Researcher: The target is a PD-(D/E)XK endonuclease-like domain-containing protein from Peptostreptococcus: MIEKEILDYRLDKLIFSQNMLSAWKRSKKEFIDKYIRHIFWSDDSQLDRDYEQNMSYGRDFHLMCQRIFLGIDPIRSTSDYDKDLDRVKKIYRLYKNRYGQDVIFLPEHRIELKDRIQATYDLLVKVYENGELIRLDIWDWKTERKKIEKNYAENKMQTRVYMYVCKESIGSDLDYENIRMYYYQPAIDRQVMVDYSEDRHAANRNIIYSIIGEIRNLKLEDLREEV

The starting design is a nanobody: QVQLQESGGGLVQAGGSLRLSCAASGRTFSDLNMGWYRQAPGKERELVATIAVAGDIDYADSVRGRFTIARDNAKNTVYLQMNSLNPEDTAVYYCNAEEWNPRIFKVTDYWGQGTQVTVSS

This is the structural model for those sequences.
Amino acid sequence: MIEKEILDYRLDKLIFSQNMLSAWKRSKKEFIDKYIRHIFWSDDSQLDRDYEQNMSYGRDFHLMCQRIFLGIDPIRSTSDYDKDLDRVKKIYRLYKNRYGQDVIFLPEHRIELKDRIQATYDLLVKVYENGELIRLDIWDWKTERKKIEKNYAENKMQTRVYMYVCKESIGSDLDYENIRMYYYQPAIDRQVMVDYSEDRHAANRNIIYSIIGEIRNLKLEDLREEV
Amino acid sequence: QVQLQESGGGLVQAGGSLRLSCAASGRTFSDLNMGWYRQAPGKERELVATIAVAGDIDYADSVRGRFTIARDNAKNTVYLQMNSLNPEDTAVYYCNAEEWNPRIFKVTDYWGQGTQVTVSS
Repeated sequence: MIEKEILDYRLDKLIFSQNMLSAWKRSKKEFIDKYIRHIFWSDDSQLDRDYEQNMSYGRDFHLMCQRIFLGIDPIRSTSDYDKDLDRVKKIYRLYKNRYGQDVIFLPEHRIELKDRIQATYDLLVKVYENGELIRLDIWDWKTERKKIEKNYAENKMQTRVYMYVCKESIGSDLDYENIRMYYYQPAIDRQVMVDYSEDRHAANRNIIYSIIGEIRNLKLEDLREEV
Repeated sequence: QVQLQESGGGLVQAGGSLRLSCAASGRTFSDLNMGWYRQAPGKERELVATIAVAGDIDYADSVRGRFTIARDNAKNTVYLQMNSLNPEDTAVYYCNAEEWNPRIFKVTDYWGQGTQVTVSS
């Protein structure tokens, strides 16, 4: 049971991420349980173990991708995803071969806007020409095998938050068409590119702030679980 | 479209030298990552050397220090200088051009017809 003072404090401390906004859109109850009540599993159930295993697998893959883009590439001897990592290494090679020292990689890069909206990018790529930033490429590694469709990618909350945060920060001086986002599925060697525009940026702003407004208007009665 | 034509192969004694050339046509050569691959009879084609658009060069361990790759963008030509040749270098040598379109993430490889290098003992 949460008191009004605790609710107000926790709402005031929120830093809005795409995961948080997505949880709200799926279920107000899911959001409240995770981000307001901080409900944890009461024991090591099979569900808890499966969740941690899935998170650990994805975390390990993303850690290896981070190492690749830092130029640290130790020999791995696992058949499970060596091929997948080779495909990510090819992306690194393509950038380096084309741009040399005119490209900067920011793996696992976190940006927080002053109004507490944040994104953590699997990879943010900065491309320069004659010392000036000319392009930003956002990459997100997806380990699932089910093909990601372009329309679905364009409308994901992750896409909206990541491109919005990028444009409002590191990309503030870039034209919208010079900001791109890629979802890459190494298991099937497939990428989906999402373009950006002023219209998409405005739509993303409206959607993001509408959801944040709803979250900030949570009342104690919304947390009530009893009659 | 990119068309690649190799030249400079032939028969040489062990310890000798050869210089391979690959002339490219059809696209802007300076936008291509260039490379040399080789294939000995009964073996898979293997990387020998690459020279990137940005100028980075890479060599297979088996040829490092003996082979030198270079490009002349004014002549649309890539070269492979092969020194201290041994019989294990005997293969058909293929020129490769790699074109990358970063906007749609499309990679296209172009290959030459190959030129035979035979190193006698």

Numbering runs sequentially along each chain, with no antibody scheme. How does the nanobody sit?

Modeller: All structures and outcomes here are computed predictions about the interface, not measurements. CDR2 rests against target Asn97 and Arg98. In CDR3, Glu98 forms a salt bridge with target Arg93, Trp100 lies along the same helix, and Phe105 nestles among target Ile91, Leu94, Trp139 and Gln191. Binder residues 102 to 104 make backbone hydrogen bonds to the target's strands, and Arg103 pairs with target Asp195.

Researcher: What does p.Asn33Asp do in CDR1?

Modeller: This mutant is more likely to bind, by the model, and becomes the template for further substitutions. Asn33 only grazes target Asn97, whereas Asp33 presses against it and makes a hydrogen bond, plausibly because a carboxylate is a good acceptor for an amide. Binder Ile104 loses its backbone bond to target Gln191.

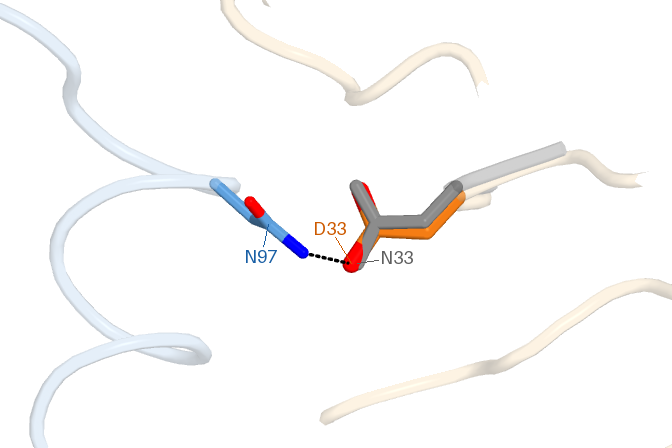
Binder p.Asn33Asp beside target Asn97, with the old side chain gray, the new one orange and the target blue. The close-ups each come from a single predicted structure, whose polar contacts are dashed; only those that persist from model to model count as bonds in the text.

Researcher: And p.Ala52Gly and p.Asp56Ser in CDR2, together with p.Glu98Asp?

Modeller: The model makes binding far less likely, so the template stays. Gly52 mostly lets go of target Asn97, Asp98 loses the salt bridge to target Arg93, and binder Val53 leaves target Arg98. Ser56 does gain a hydrogen bond to the backbone of target Lys96. The three effects cannot be separated here.

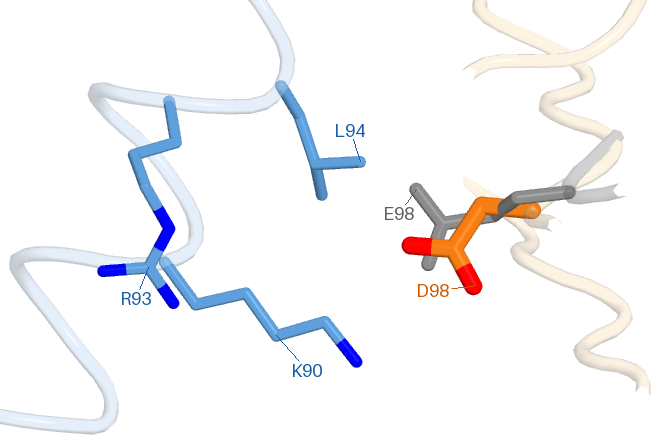
Binder p.Glu98Asp with target Lys90, Arg93 and Leu94.

Researcher: What about p.Ile104Thr in CDR3?

Modeller: By the model, it is more likely to bind, and Thr104 joins Asp33 in the template. A glancing contact with target Gln191 becomes a backbone hydrogen bond again, and binder Arg103 settles against target Met193, although binder Trp100 and Pro102 lose some contacts. The smaller, polar threonine may help indirectly, through how the loop sits.

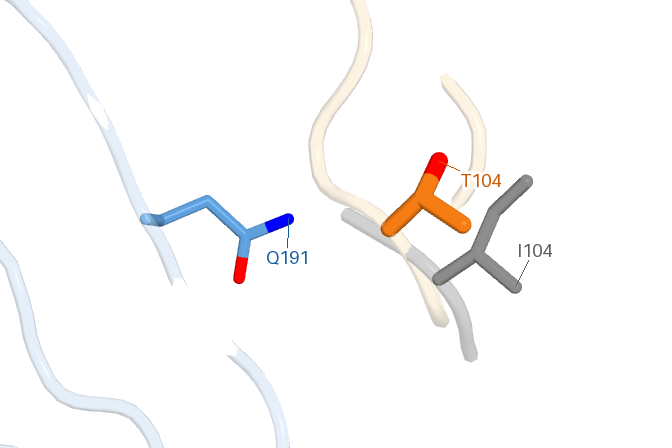
Binder p.Ile104Thr next to target Gln191.

Researcher: How does p.Trp100Leu fare?

Modeller: It is about as likely to bind, by the model, and is not adopted. Leucine covers target Leu94 and Arg98 as tryptophan does, though without the backbone hydrogen bond to the latter. A smaller hydrophobic side chain seems sufficient on this helix face.

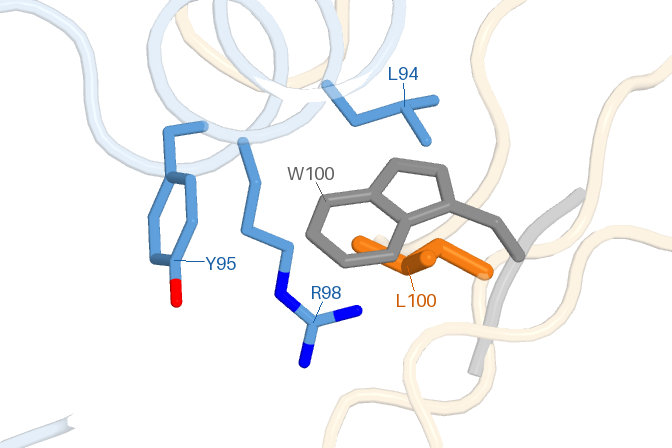
Binder p.Trp100Leu with target Leu94, Tyr95 and Arg98.

Researcher: What happens with p.Ala54Leu in CDR2?

Modeller: Binding is less likely in the prediction, so Ala54 stays. Leucine gains contact with target Arg98 and Tyr99 but gives up alanine's backbone-to-backbone hydrogen bond with target Asn97. Target Arg98 also loses its contact with binder Val53 and its hydrogen bond with binder Trp100. The extra bulk probably displaces a closely fitted loop.

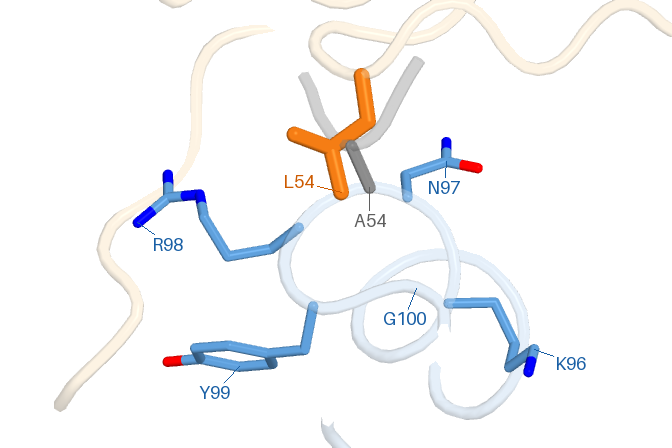
Binder p.Ala54Leu beside target residues Lys96 through Gly100.

Researcher: And p.Asp33Ser?

Modeller: That mutant is far less likely to bind, by the model. Serine only brushes target Asn97, losing aspartate's hydrogen bond and close fit. Its hydroxyl may be too short a replacement for the carboxylate. The template keeps Asp33.

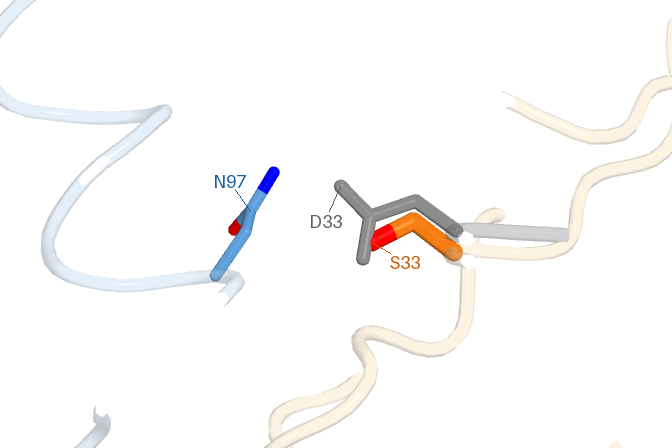
Binder p.Asp33Ser next to target Asn97.

Researcher: What does p.Phe105Asp do?

Modeller: It leaves the nanobody far less likely to bind, by the model, and is dropped. In the template, Phe105 lies against target Tyr95, Trp139 and Tyr182. The mutant has no reliable predicted placement, so its contacts are unknown, but burying a charge among those aromatic rings would presumably be costly.

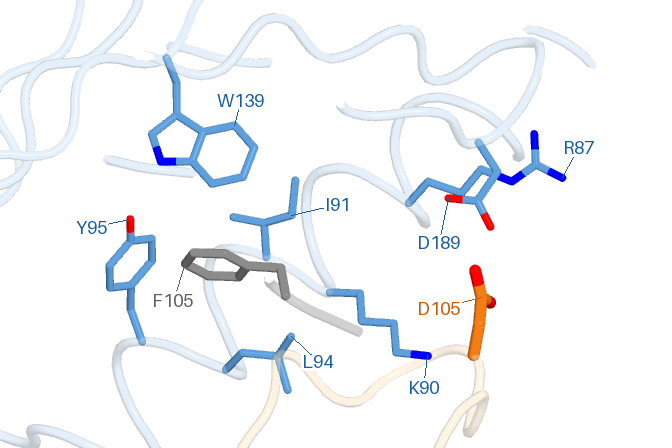
Binder p.Phe105Asp laid onto the template's pose, with target residues including Ile91, Leu94, Tyr95 and Trp139.

Researcher: How about p.Pro102Ile, p.Val107Thr and p.Asp109Asn together in CDR3?

Modeller: The modelled likelihood of binding is essentially unchanged, and the template stands. Ile102 keeps proline's backbone bond to target Arg180 but not its contact with target Arg98. Thr107 retains valine's contacts with target Lys90 and Leu94 and adds a hydrogen bond to that lysine. Binder position 109 makes no lasting contact either way. Binder Trp100 loses its backbone bond to target Arg98, so gains and losses may cancel.

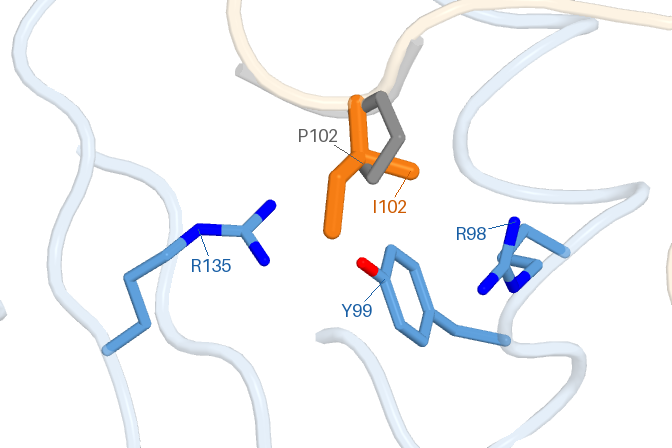
Binder p.Pro102Ile with target Arg98, Tyr99 and Arg135.

Researcher: And p.Asp56Ser with p.Pro102Ile and p.Val107Thr?

Modeller: Again it is about as likely to bind, by the model, and nothing carries forward. Ile102 and Thr107 behave as before. Binder position 56 trades a faint touch on target Lys96 for one on target Asn97, suggesting that it is peripheral.

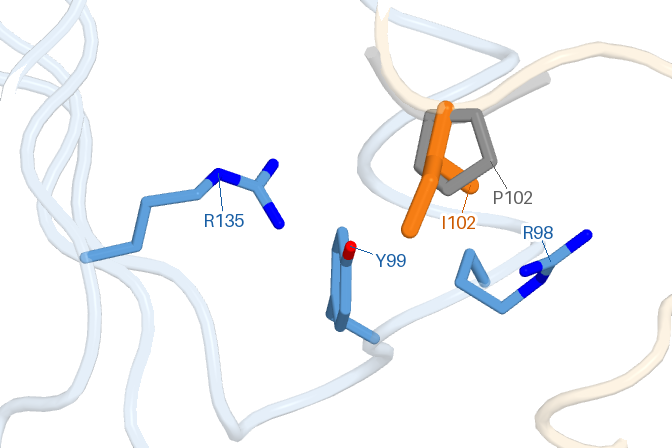
Binder p.Pro102Ile in this mutant, beside target Arg98, Tyr99 and Arg135.

Researcher: What comes of p.Glu99Asp, p.Trp100Leu and p.Val107Thr?

Modeller: This combination is more likely to bind, by the model, and all three enter the template. Leu100 preserves tryptophan's contacts with target Leu94 and Arg98, this time including the backbone bond. Thr107, shaped like valine but carrying a hydroxyl, hydrogen-bonds to target Lys90. The backbone bond to target Gln191 passes from binder Thr104 to Phe105, which also gains contact with target Leu94.

No single substitution can take the credit. Leu100 alone makes little difference, as do the earlier mutants containing Thr107. Binder position 99 has no stable target contact before or after, so contacts do not explain any part it plays.

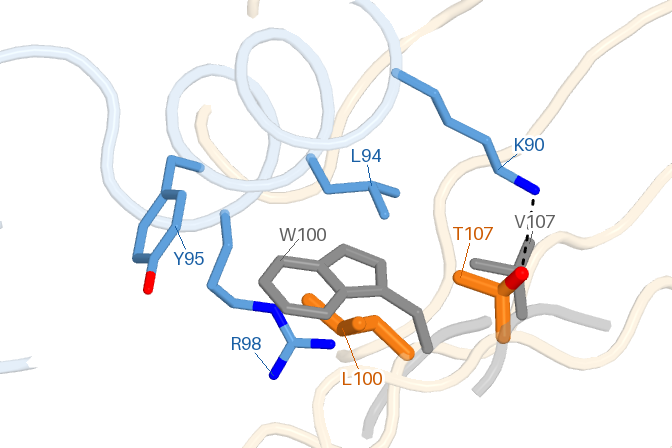
Binder p.Trp100Leu and p.Val107Thr with target Lys90, Leu94, Tyr95 and Arg98.

Researcher: What about p.Ala54Tyr, p.Leu100Phe and p.Phe105Asp?

Modeller: Binding becomes far less likely, by the model, and the template holds. The mutant cannot be placed with confidence. Losing Phe105 from its hydrophobic patch could be enough, given the result for Asp105 alone. Whether Tyr54 and Phe100 also disturb the backbone bonds to target Asn97 and Arg98 is unresolved.

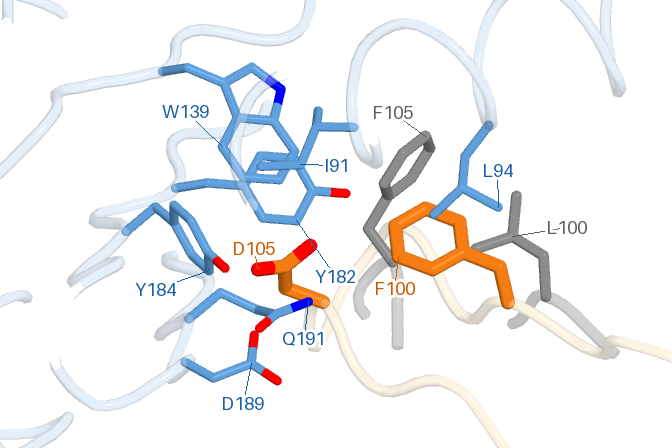
Binder p.Phe105Asp and p.Leu100Phe laid onto the template's pose, with target residues including Ile91, Leu94, Trp139 and Tyr182.

Researcher: How does p.Asp33Glu compare?

Modeller: By the model, it is far less likely to bind, so Asp33 remains. Glutamate keeps the charge and a hydrogen bond to target Asn97 but loses the snug contact. That small change does not fully explain so large a drop. Taken with asparagine and serine, it suggests that both length and charge matter here.

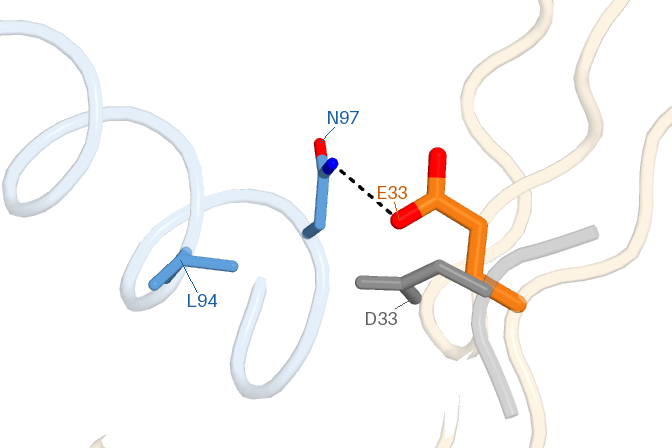
Binder p.Asp33Glu beside target Leu94 and Asn97.

Researcher: And p.Asp33Lys, p.Leu100Asn and p.Pro102Gln?

Modeller: The model finds this mutant far less likely to bind, and it is set aside. There is no dependable pose to read new contacts from. Lysine puts a long, positive side chain where aspartate fits target Asn97, and asparagine puts a polar one where leucine covers target Leu94. Either might hurt, and Gln102 may contribute too.

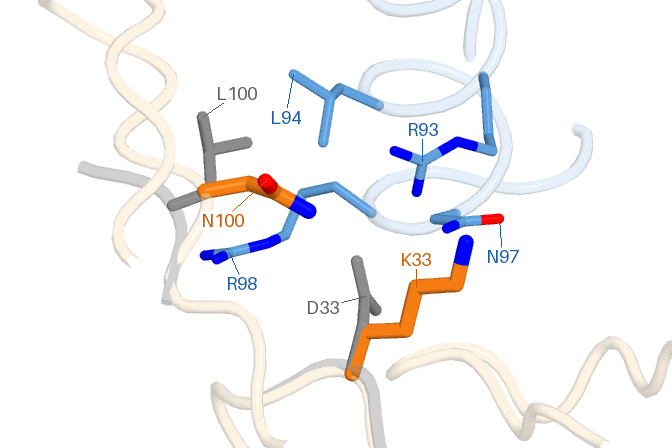
Binder p.Asp33Lys and p.Leu100Asn laid onto the template's pose, with target Arg93, Leu94, Asn97 and Arg98.

Researcher: What does p.Thr104Ser do?

Modeller: Predicted binding is about as likely as before, and the template keeps Thr104. Both residues only skim target Tyr182 and Gln191, so threonine's methyl group appears to add little.

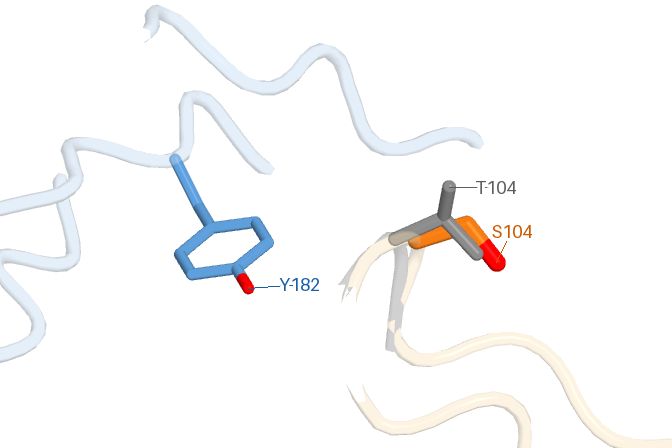
Binder p.Thr104Ser next to target Tyr182.

Researcher: And p.Glu98Asp by itself?

Modeller: It is less likely to bind, by the model, so Glu98 stays. Glutamate forms salt bridges with target Lys90 and Arg93, while aspartate, one carbon shorter, apparently cannot reach them. The hydrogen bonds from binder Asp33 to target Asn97 and from binder Thr107 to target Lys90 also disappear. This substitution may account for part of the drop in the earlier triple mutant containing it.

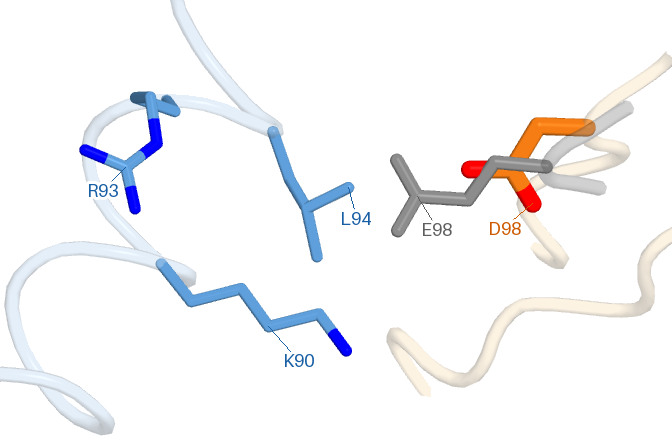
Binder p.Glu98Asp beside target Lys90, Arg93 and Leu94.

Researcher: Which design comes out best overall?

Modeller: The template carrying p.Asn33Asp, p.Glu99Asp, p.Trp100Leu, p.Ile104Thr and p.Val107Thr: QVQLQESGGGLVQAGGSLRLSCAASGRTFSDLDMGWYRQAPGKERELVATIAVAGDIDYADSVRGRFTIARDNAKNTVYLQMNSLNPEDTAVYYCNAEDLNPRTFKTTDYWGQGTQVTVSS

It is far more likely to bind than the starting design, by the model, and its interface is predicted with confidence.

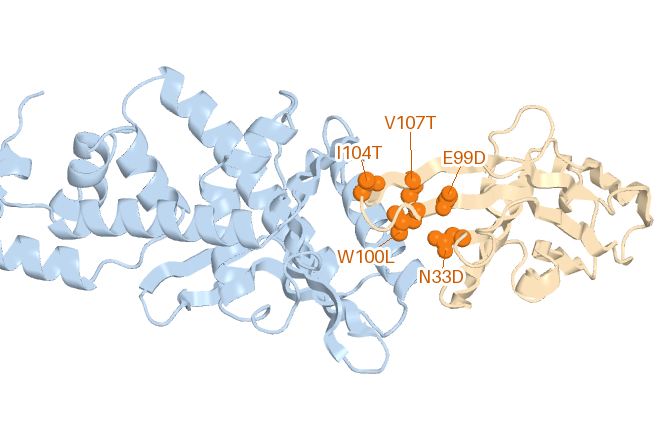
The whole final complex, with the target pale blue, the binder pale orange and side chains that differ from the start as orange spheres.

Researcher: What does this target want from a binder?

Modeller: The predictions favor a hydrophobic core with polar contacts of the right length around it. Binder Phe105 supplies an aromatic ring against target Ile91, Leu94, Tyr95, Trp139 and Tyr182. Binder position 100 suits a hydrophobic side chain over target Leu94 and Arg98, and leucine is enough. Target Asn97 is best met by aspartate at binder position 33 and a small alanine at 54, while target Lys90 and Arg93 favor the reach of binder Glu98.

A small polar residue suits binder position 104, and threonine fits at 107, though its own benefit is unproven. Binder Arg103 pairs with target Asp195, but no mutant tests it. The predictions argue against aspartate at binder position 105, bulk at 54, a shorter acid at 98, and replacing Asp33, even with glutamate.